A binder for this site has to fit two kinds of surface at once: a strand whose backbone needs hydrogen-bond partners if it is to be buried, and a neighbouring helix whose small side chains leave only shallow relief to grip. The target was a GYD domain-containing protein from Nitrobacteraceae, and the binder a 79-residue minibinder.

Target sequence: MHFCLTGQYTPRALNAILENPKTDRQEAARKLIEAAGGKLISMFSVAADGPGVLVIFDVPDPGAAPAISGLTVTAGTLQNVKLTRLFTQDEIKQVRQNAAKLRSSYTPPGS

Starting binder: GEYRFVFRGANGGTLEIYYPPYAFTDEESRSVLEILRRLADILLREAEAIEDPERRESNRRLLEETRRRVEELLAELDS

This is the structural model for those sequences.
């Protein structure tokens, strides 16, 4: 399953990065995601409402995604974290095909 | 519908999770909701160490509400 995590560095985390500006945040994210049984797909720095990240990853168990994002909160690394389920184009095509098959069997309210 | 879960850590970290029911099977939903409950329990335990009483109570109230909502959804999956 694919997920997108977005978040902004907390003031504490940003101060720690400025004290060690060669820190490899992608490697840290990759290690955490892999420890949860997942794979890092892409990671970007963002400059929206402050310095932050956008991370796209894949996990076999969807419970791993909130575990990964929860650890960023408990560690105090990120704030305003949002976790979004992503569908591949193959997945969304299958969802649409399943809905189309069910439509002929569905009796809407008022019929 | 509106399945938005909010958490706040003792150290200032925040998390919003949108859990739409159409995105998951019942088994997948249970897996997600159980992790959200555990996260709320962890953050409630950590909130007890917050020195400022106002901040401690604010975090406790938010996290108890989130946990309560998660537990309601887990119970619905079992019915």
């Amino acid at each position: 399953m694919h997920f997108c995590l977005t978040g902004q560095y907390t003031p504490r985390a940003l101060n720690a990065i400025l004290e060690n500006p060669k820190t490899d945040r992608q490697e840290a994210a990759r290690k955490l995601i892999e420890a949860a049984g997942g794979k890092l797909i892409s990671m970007f720095s963002v400059a929206a409402d402050g310095p932050g990240v956008l991370v796209i990853f894949d996990v076999p168990d969807p419970g791993a995604a909130p575990a990964i994002s929860g650890l960023t909160v408990t560690a105090g690394t990120l704030q305003n974290v949002k976790l979004t389920r992503l569908f591949t184009q193959d997945e969304i095509k299958q969802v649409r095909q399943n809905a189309a098959k069910l439509r002929s069997s569905y009796t809407p309210p008022g019929s | 519908g509106e399945y938005r879960f909010v958490f706040r850590g003792a150290n200032g970290g925040t998390l919003e999770i949108y859990y739409p029911p159409y995105a998951f099977t019942d088994e997948e939903s249970r897996s997600v909701l159980e992790i959200l409950r555990r996260l709320a329990d962890i953050l409630l335990r950590e909130a007890e160490a917050i020195e400022d009483p106002e901040r401690r109570e604010s975090n406790r109230r938010l996290l108890e509400e989130t946990r309560r909502r998660v537990e309601e959804l887990l119970a619905e999956l079992d019915s």

All structures were computed, and every effect described here rests on a prediction model's assessment of the interface, not on measurement. The starting design could not be placed reliably on the target. Substitutions always refer to the binder.

The first mutant, p.Leu15Val + p.Ser31Ala, gave a predicted loss. It shortened a side chain on the binder's second strand and removed a hydroxyl from its first helix. Neither design had a dependable pose, so contacts could not explain the difference, and the starting sequence stayed.

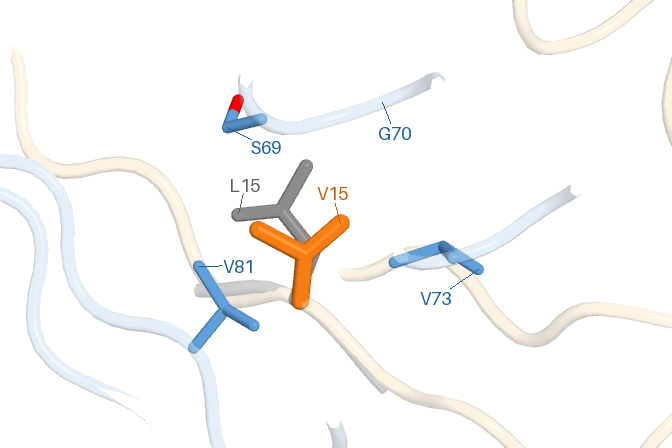
The p.Leu15Val site near target Ser69, Gly70, Val73 and Val81, with the old side chain gray, the new one orange and target residues blue. Each close-up shows one of several predicted models, with close polar atoms joined by dashes; some don't hold up in repeat predictions, and the text doesn't count them.

With p.Tyr22Trp + p.Phe24Tyr, predicted affinity rose sharply, and this became the best design so far. The binder now took up a defined position, with loop residue Trp22 against target Phe87 and Tyr24 against target Met1, Pro62 and Arg85. Broad aromatic faces suit such neighbours and probably anchored the loop, although the two contributions could not be separated.

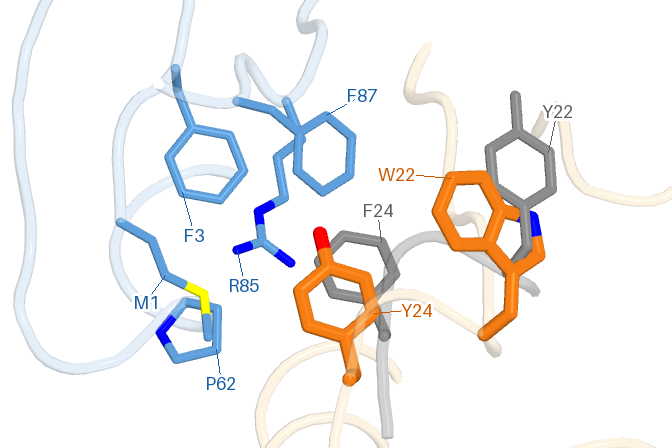
The p.Tyr22Trp and p.Phe24Tyr sites with target Met1, Phe3, Pro62, Arg85 and Phe87.

The mutant p.Ser31Leu + p.Leu39Val brought a large predicted loss and was dropped. In the binder's helix, Ser31 had hydrogen-bonded to target Asp61 and the Gly63 backbone, while Leu39 had covered target Gly70. Leucine cannot make those bonds and valine has less reach, so either might explain why the pose became uncertain.

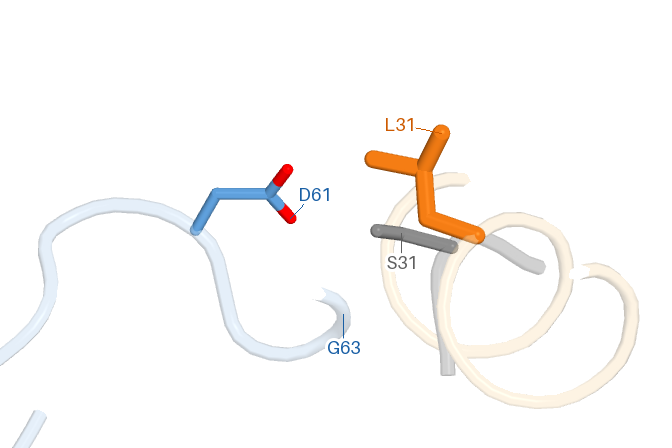
The p.Ser31Leu site with target Asp61 and Gly63.

Predicted binding was greatly reduced by p.Ile35Leu + p.Glu46Tyr, which was discarded. On the same helix, Ile35 had rested on target Gly63, Pro66 and Ala67, and Glu46 had only grazed target Thr74. The mutant had no reliable placement. Leucine branches farther from the backbone and may have fitted that shallow patch poorly, but the bulky tyrosine could also have been responsible.

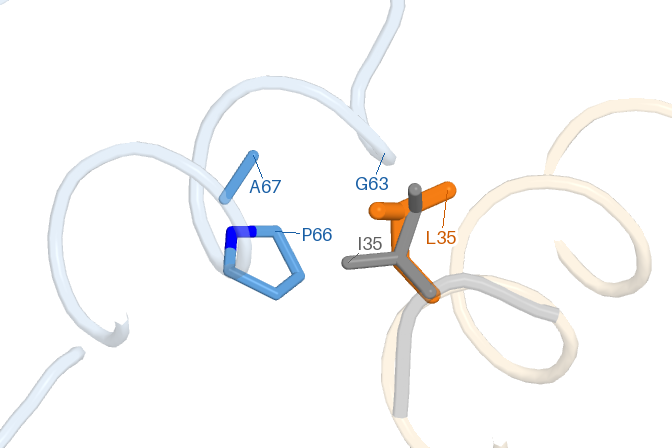
The p.Ile35Leu site with target Gly63, Pro66 and Ala67.

Next, p.Tyr18Asp + p.Glu46Ile produced a predicted gain and became the best design so far. Strand residue 18 kept its backbone pairing with target Leu83 and now also touched Thr84, while Ile46 settled against target Thr74. Binder Thr14, Leu15 and Pro20 gained contacts with target Asn80, Val73 and Arg85 respectively, though binder Ala23 lost a hydrogen bond to Arg85. The spread of changes suggested a small reseating of the strand.

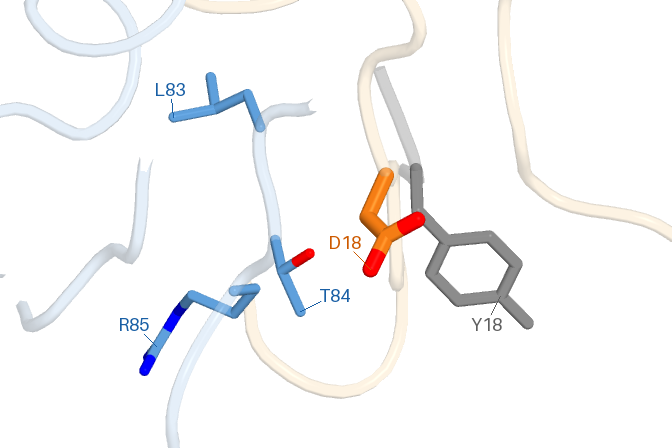
The p.Tyr18Asp site with target Leu83, Thr84 and Arg85.

The modelled interface deteriorated with p.Ile17Val + p.Val32Ile, which was not kept. Strand residue Ile17 had bridged target Pro66 and Leu83, whereas valine reached only Leu83. Helix residue 32 stayed on target Pro62. Binder Ser31 gained a bond to the target's Gly63 backbone, but the recent contacts of binder Thr14, Leu15 and Asp18 disappeared, suggesting a looser strand.

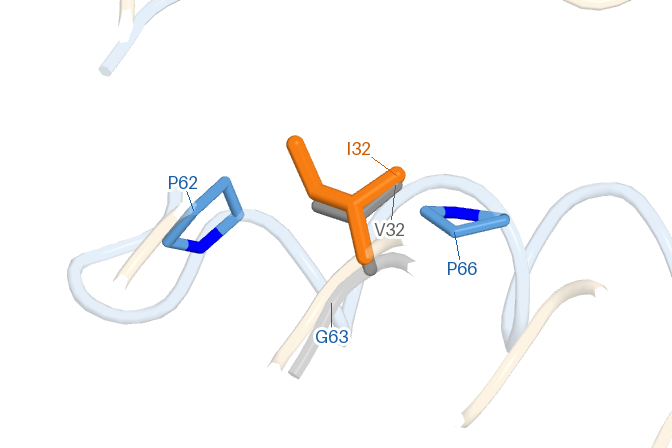
The p.Val32Ile site with target Pro62, Gly63 and Pro66.

For p.Val6Phe + p.Ile35Thr, predicted binding improved, making it the best design so far. Residue 6, on the first strand, had no consistent target contact in either form, so any effect was presumably indirect. Thr35 stayed against target Pro66 and Ala67 but left Gly63, keeping isoleucine's branching in a smaller, more polar form. Binder Asp18 gained a bond to the target's Arg85 backbone and binder Trp22 reached target Val95, while binder Thr14 lost a bond to target Asn80.

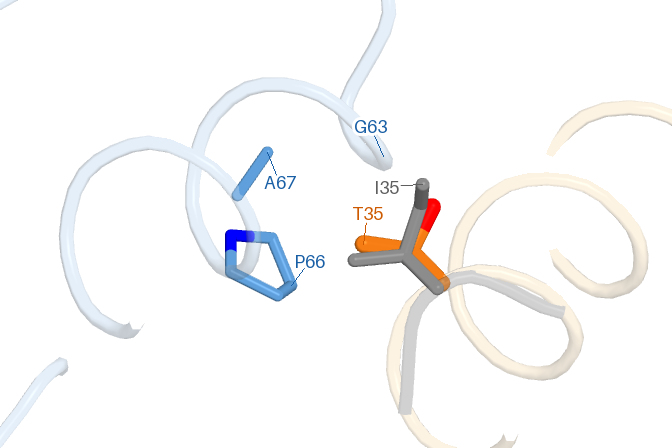
The p.Ile35Thr site with target Gly63, Pro66 and Ala67.

Predicted affinity fell steeply with p.Thr14Phe + p.Glu28Leu, and the mutant was rejected. Thr14 had paired with the backbone of target Asn80 and Val81 and made a further hydrogen bond to Asn80. Glu28, in the helix, had lain against target Met1 and Pro62. The pose was no longer dependable, perhaps because these positions tolerated greasy side chains poorly.

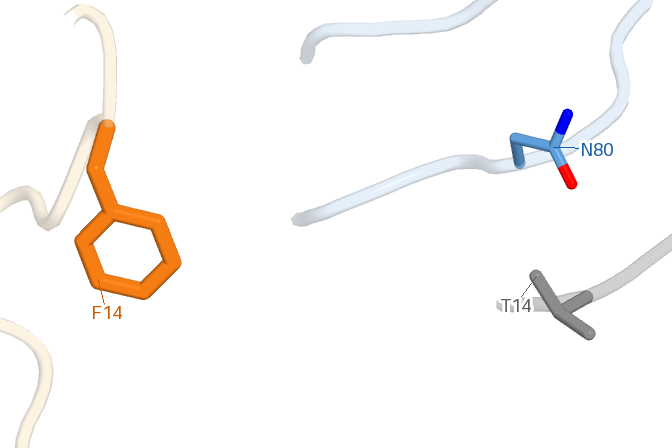
The p.Thr14Phe variant laid onto the earlier design's pose, beside target Asn80.

The triple mutant p.Glu2Met + p.Gly9Ala + p.Ile46Glu yielded a predicted gain and took over as the best design so far. Residue 2 remained without a lasting target contact, residue 9 still just brushed target Val73, and the restored Glu46 loosened the contact with target Thr74. Binder Asn11 gained a hydrogen bond to the target's Val73 backbone, and binder Thr35 met target Gly63. However, binder Leu15 left Val73, and binder Asp18 left target Thr84 and Arg85. Alanine may have steadied the first strand, but the contacts offered no clear explanation.

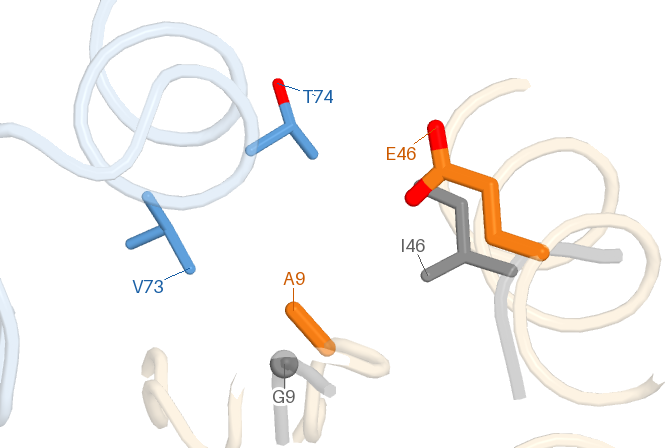
The p.Gly9Ala and p.Ile46Glu sites with target Val73 and Thr74.

Predicted binding was essentially unchanged by p.Pro20Lys + p.Val32Ile, so neither was adopted. Lysine gave up the loop proline's contact with target Arg85, and Ile32 sat on target Pro62 as valine had. The proline contact therefore seemed dispensable.

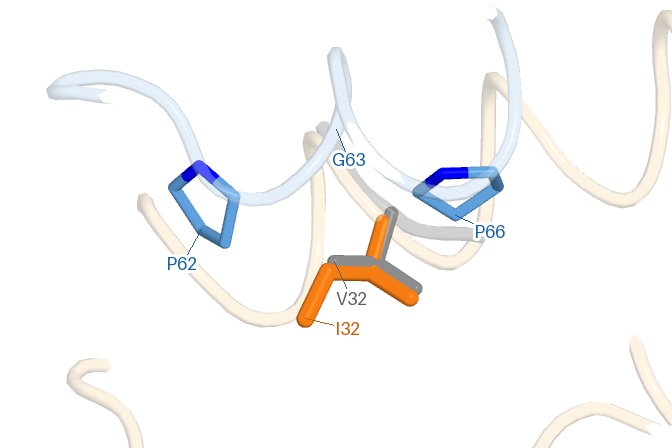
The p.Val32Ile site with target Pro62, Gly63 and Pro66.

A large predicted loss followed p.Ala9Val + p.Leu15Ala + p.Glu16Leu, which was set aside. Val9 pressed more closely on target Val73, but where Leu15 had fitted against target Ser69 and Val81, alanine merely skimmed Val73 and Val81. Leu16 kept the backbone pairing with target Val81 and Leu83 but lost glutamate's contact with Lys82. The bond from binder Asn11 and the contact of binder Thr35 with target Gly63 also went. A cavity at position 15 was one plausible cause.

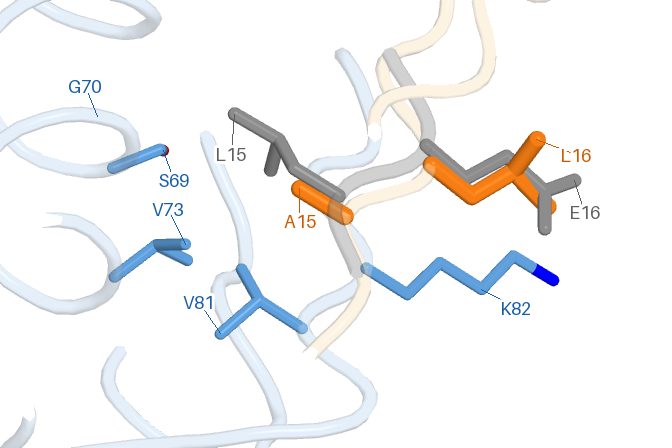
The p.Leu15Ala and p.Glu16Leu sites with target Ser69, Gly70, Val73, Val81 and Lys82.

With p.Glu16Trp + p.Ala23Gln, predicted affinity fell, and the best design so far stood. Trp16 preserved the strand pairing and the contact with target Lys82, and Gln23 remained against target Phe87. Contacts did not account for the loss, though removing a negative charge beside lysine may have mattered.

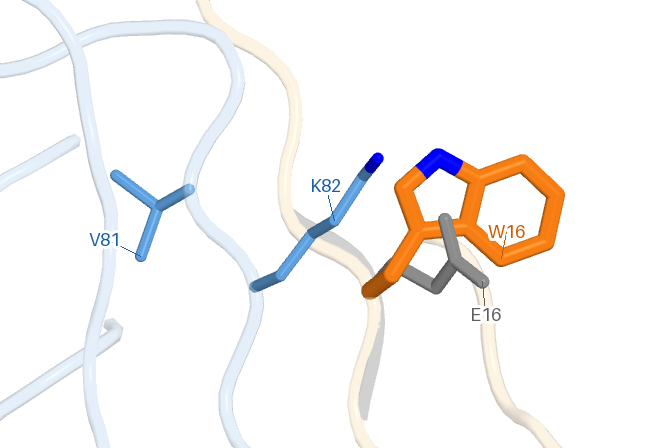
The p.Glu16Trp site with target Val81 and Lys82.

The pair p.Ile17Val + p.Pro20Val left predicted binding about level and was not carried forward. Val17 again lost target Pro66, and Val20 only brushed target Arg85 and Phe87. Binder Thr14 lost its pairing with target Asn80, but binder Asp18 gained contacts with target Thr84 and Arg85, possibly in compensation.

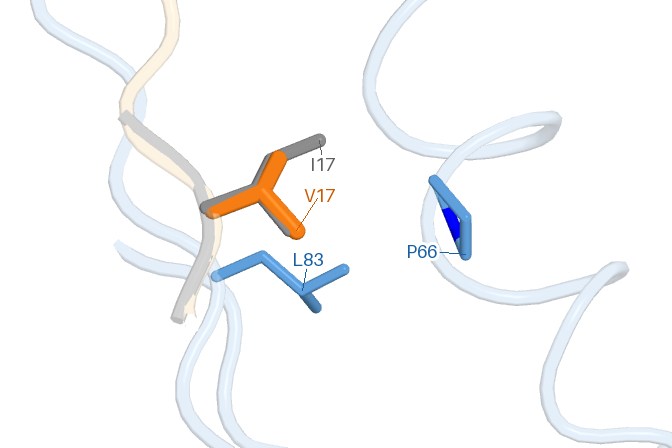
The p.Ile17Val site with target Pro66 and Leu83.

For p.Thr14Glu + p.Glu16Asp, the modelled interface was no better or worse, and the mutant was not retained. Both residues kept their backbone pairing, which needs no particular side chain. Glu14 lost the additional bond to target Asn80, Asp16 kept an acid beside target Lys82, and binder Asp18 gained contact with target Thr84.

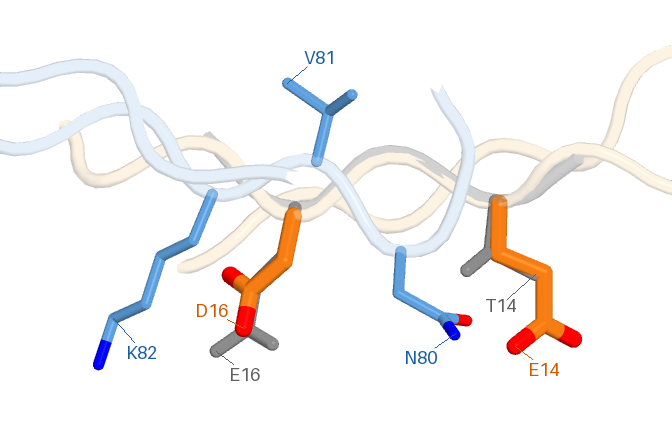
The p.Thr14Glu and p.Glu16Asp sites with target Asn80, Val81 and Lys82.

The mutant p.Phe5Ile + p.Ile17Val made little difference to predicted affinity and was passed over. Residue 5, on the first strand, had no stable target contact either way, and Val17 held target Leu83 but not Pro66. Binder Thr14 lost its pairing with target Asn80, and binder Glu16 left target Lys82. Valine at 17 thus seemed tolerable, so it was unlikely to explain the earlier loss alone.

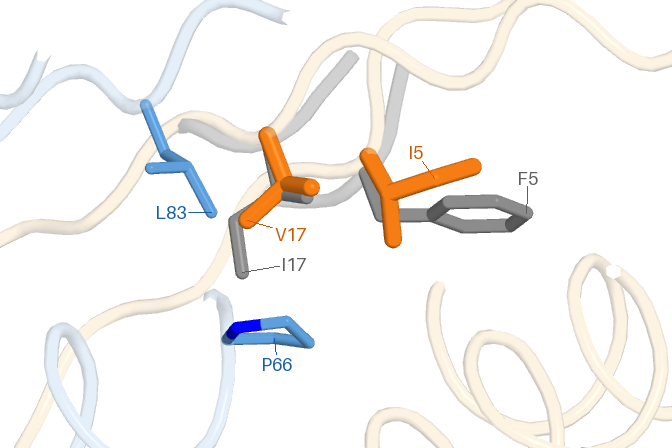
The p.Phe5Ile and p.Ile17Val sites with target Pro66 and Leu83.

The modelled interface deteriorated severely with p.Tyr24Ile + p.Glu28Ile, which was abandoned. Both original residues had covered target Met1 and Pro62, with Tyr24 also reaching Arg85. The shorter, branched isoleucines probably could not span this patch, and the binder could no longer be positioned with confidence.

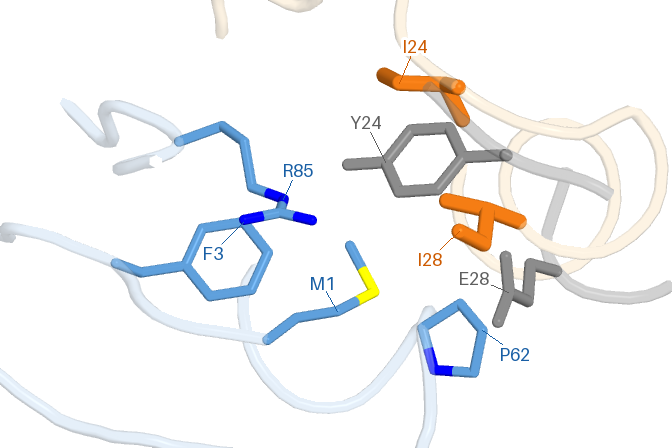
The p.Tyr24Ile and p.Glu28Ile sites with target Met1, Phe3, Pro62 and Arg85.

Predicted binding was much reduced by p.Leu15Arg + p.Glu46Met, and neither was kept. Arg15 left target Ser69, lay against Val73 and Val81, and hydrogen-bonded to Thr72. Met46 made fuller contact with target Thr74, while binder Asn11 lost its bond to target Val73. The cost of a charge among valines may have outweighed the new contacts.

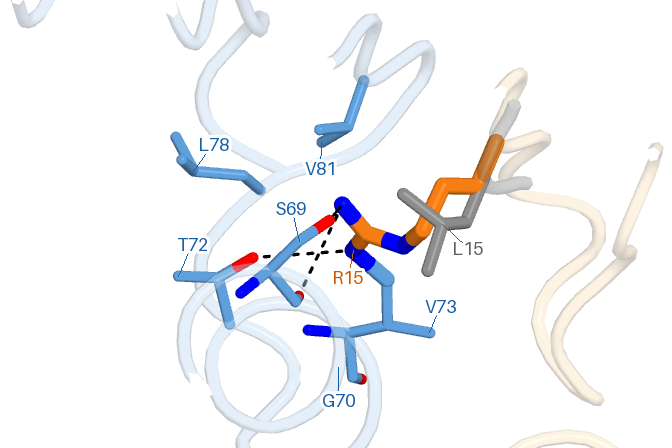
The p.Leu15Arg site with target Ser69, Gly70, Thr72, Val73, Leu78 and Val81.

The best design overall carried p.Glu2Met + p.Val6Phe + p.Gly9Ala + p.Tyr18Asp + p.Tyr22Trp + p.Phe24Tyr + p.Ile35Thr. Its interface was confidently modelled and represented a large predicted gain over the start.

Final binder: GMYRFFFRAANGGTLEIDYPPWAYTDEESRSVLETLRRLADILLREAEAIEDPERRESNRRLLEETRRRVEELLAELDS

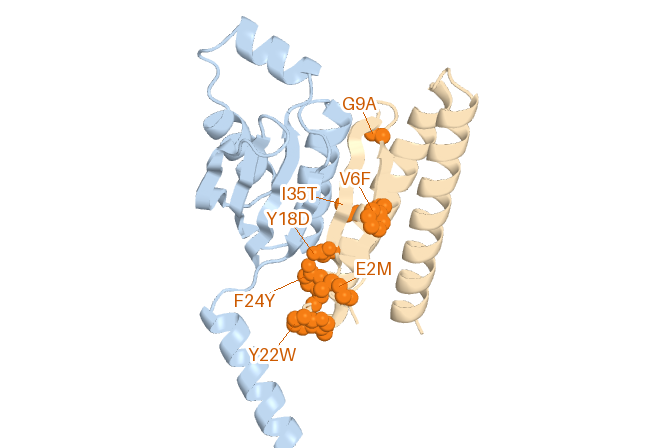
The final complex, with the target pale blue, the binder pale orange and side chains that differ from the start as orange spheres.

The predictions favored a binder strand that pairs through residues 14, 16 and 18 with target Asn80, Val81 and Leu83. Along it, they preferred a polar residue at 14, leucine at 15, an acid at 16 beside target Lys82, and isoleucine or valine at 17. In the binder's loops, Trp22 and Tyr24 covered target Phe87, Met1, Pro62 and Arg85, while Asn11 bonded to the target's Val73 backbone. Against the target helix and its approach, the favored binder residues were Glu28 and valine or isoleucine at 32 on Pro62, Ser31 bonded to Asp61, Thr35 bonded to the Gly63 backbone, Leu36 on Pro66 and Leu39 over Gly70.

Because substitutions came in groups, the warnings are provisional. The predictions disfavored mutants that shrank or charged binder residue 15, removed the aromatic ring at 24, put leucine at 35, or placed hydrophobic side chains at 14, 16, 28 or 31. Closer contact with target Thr74 brought no consistent predicted benefit.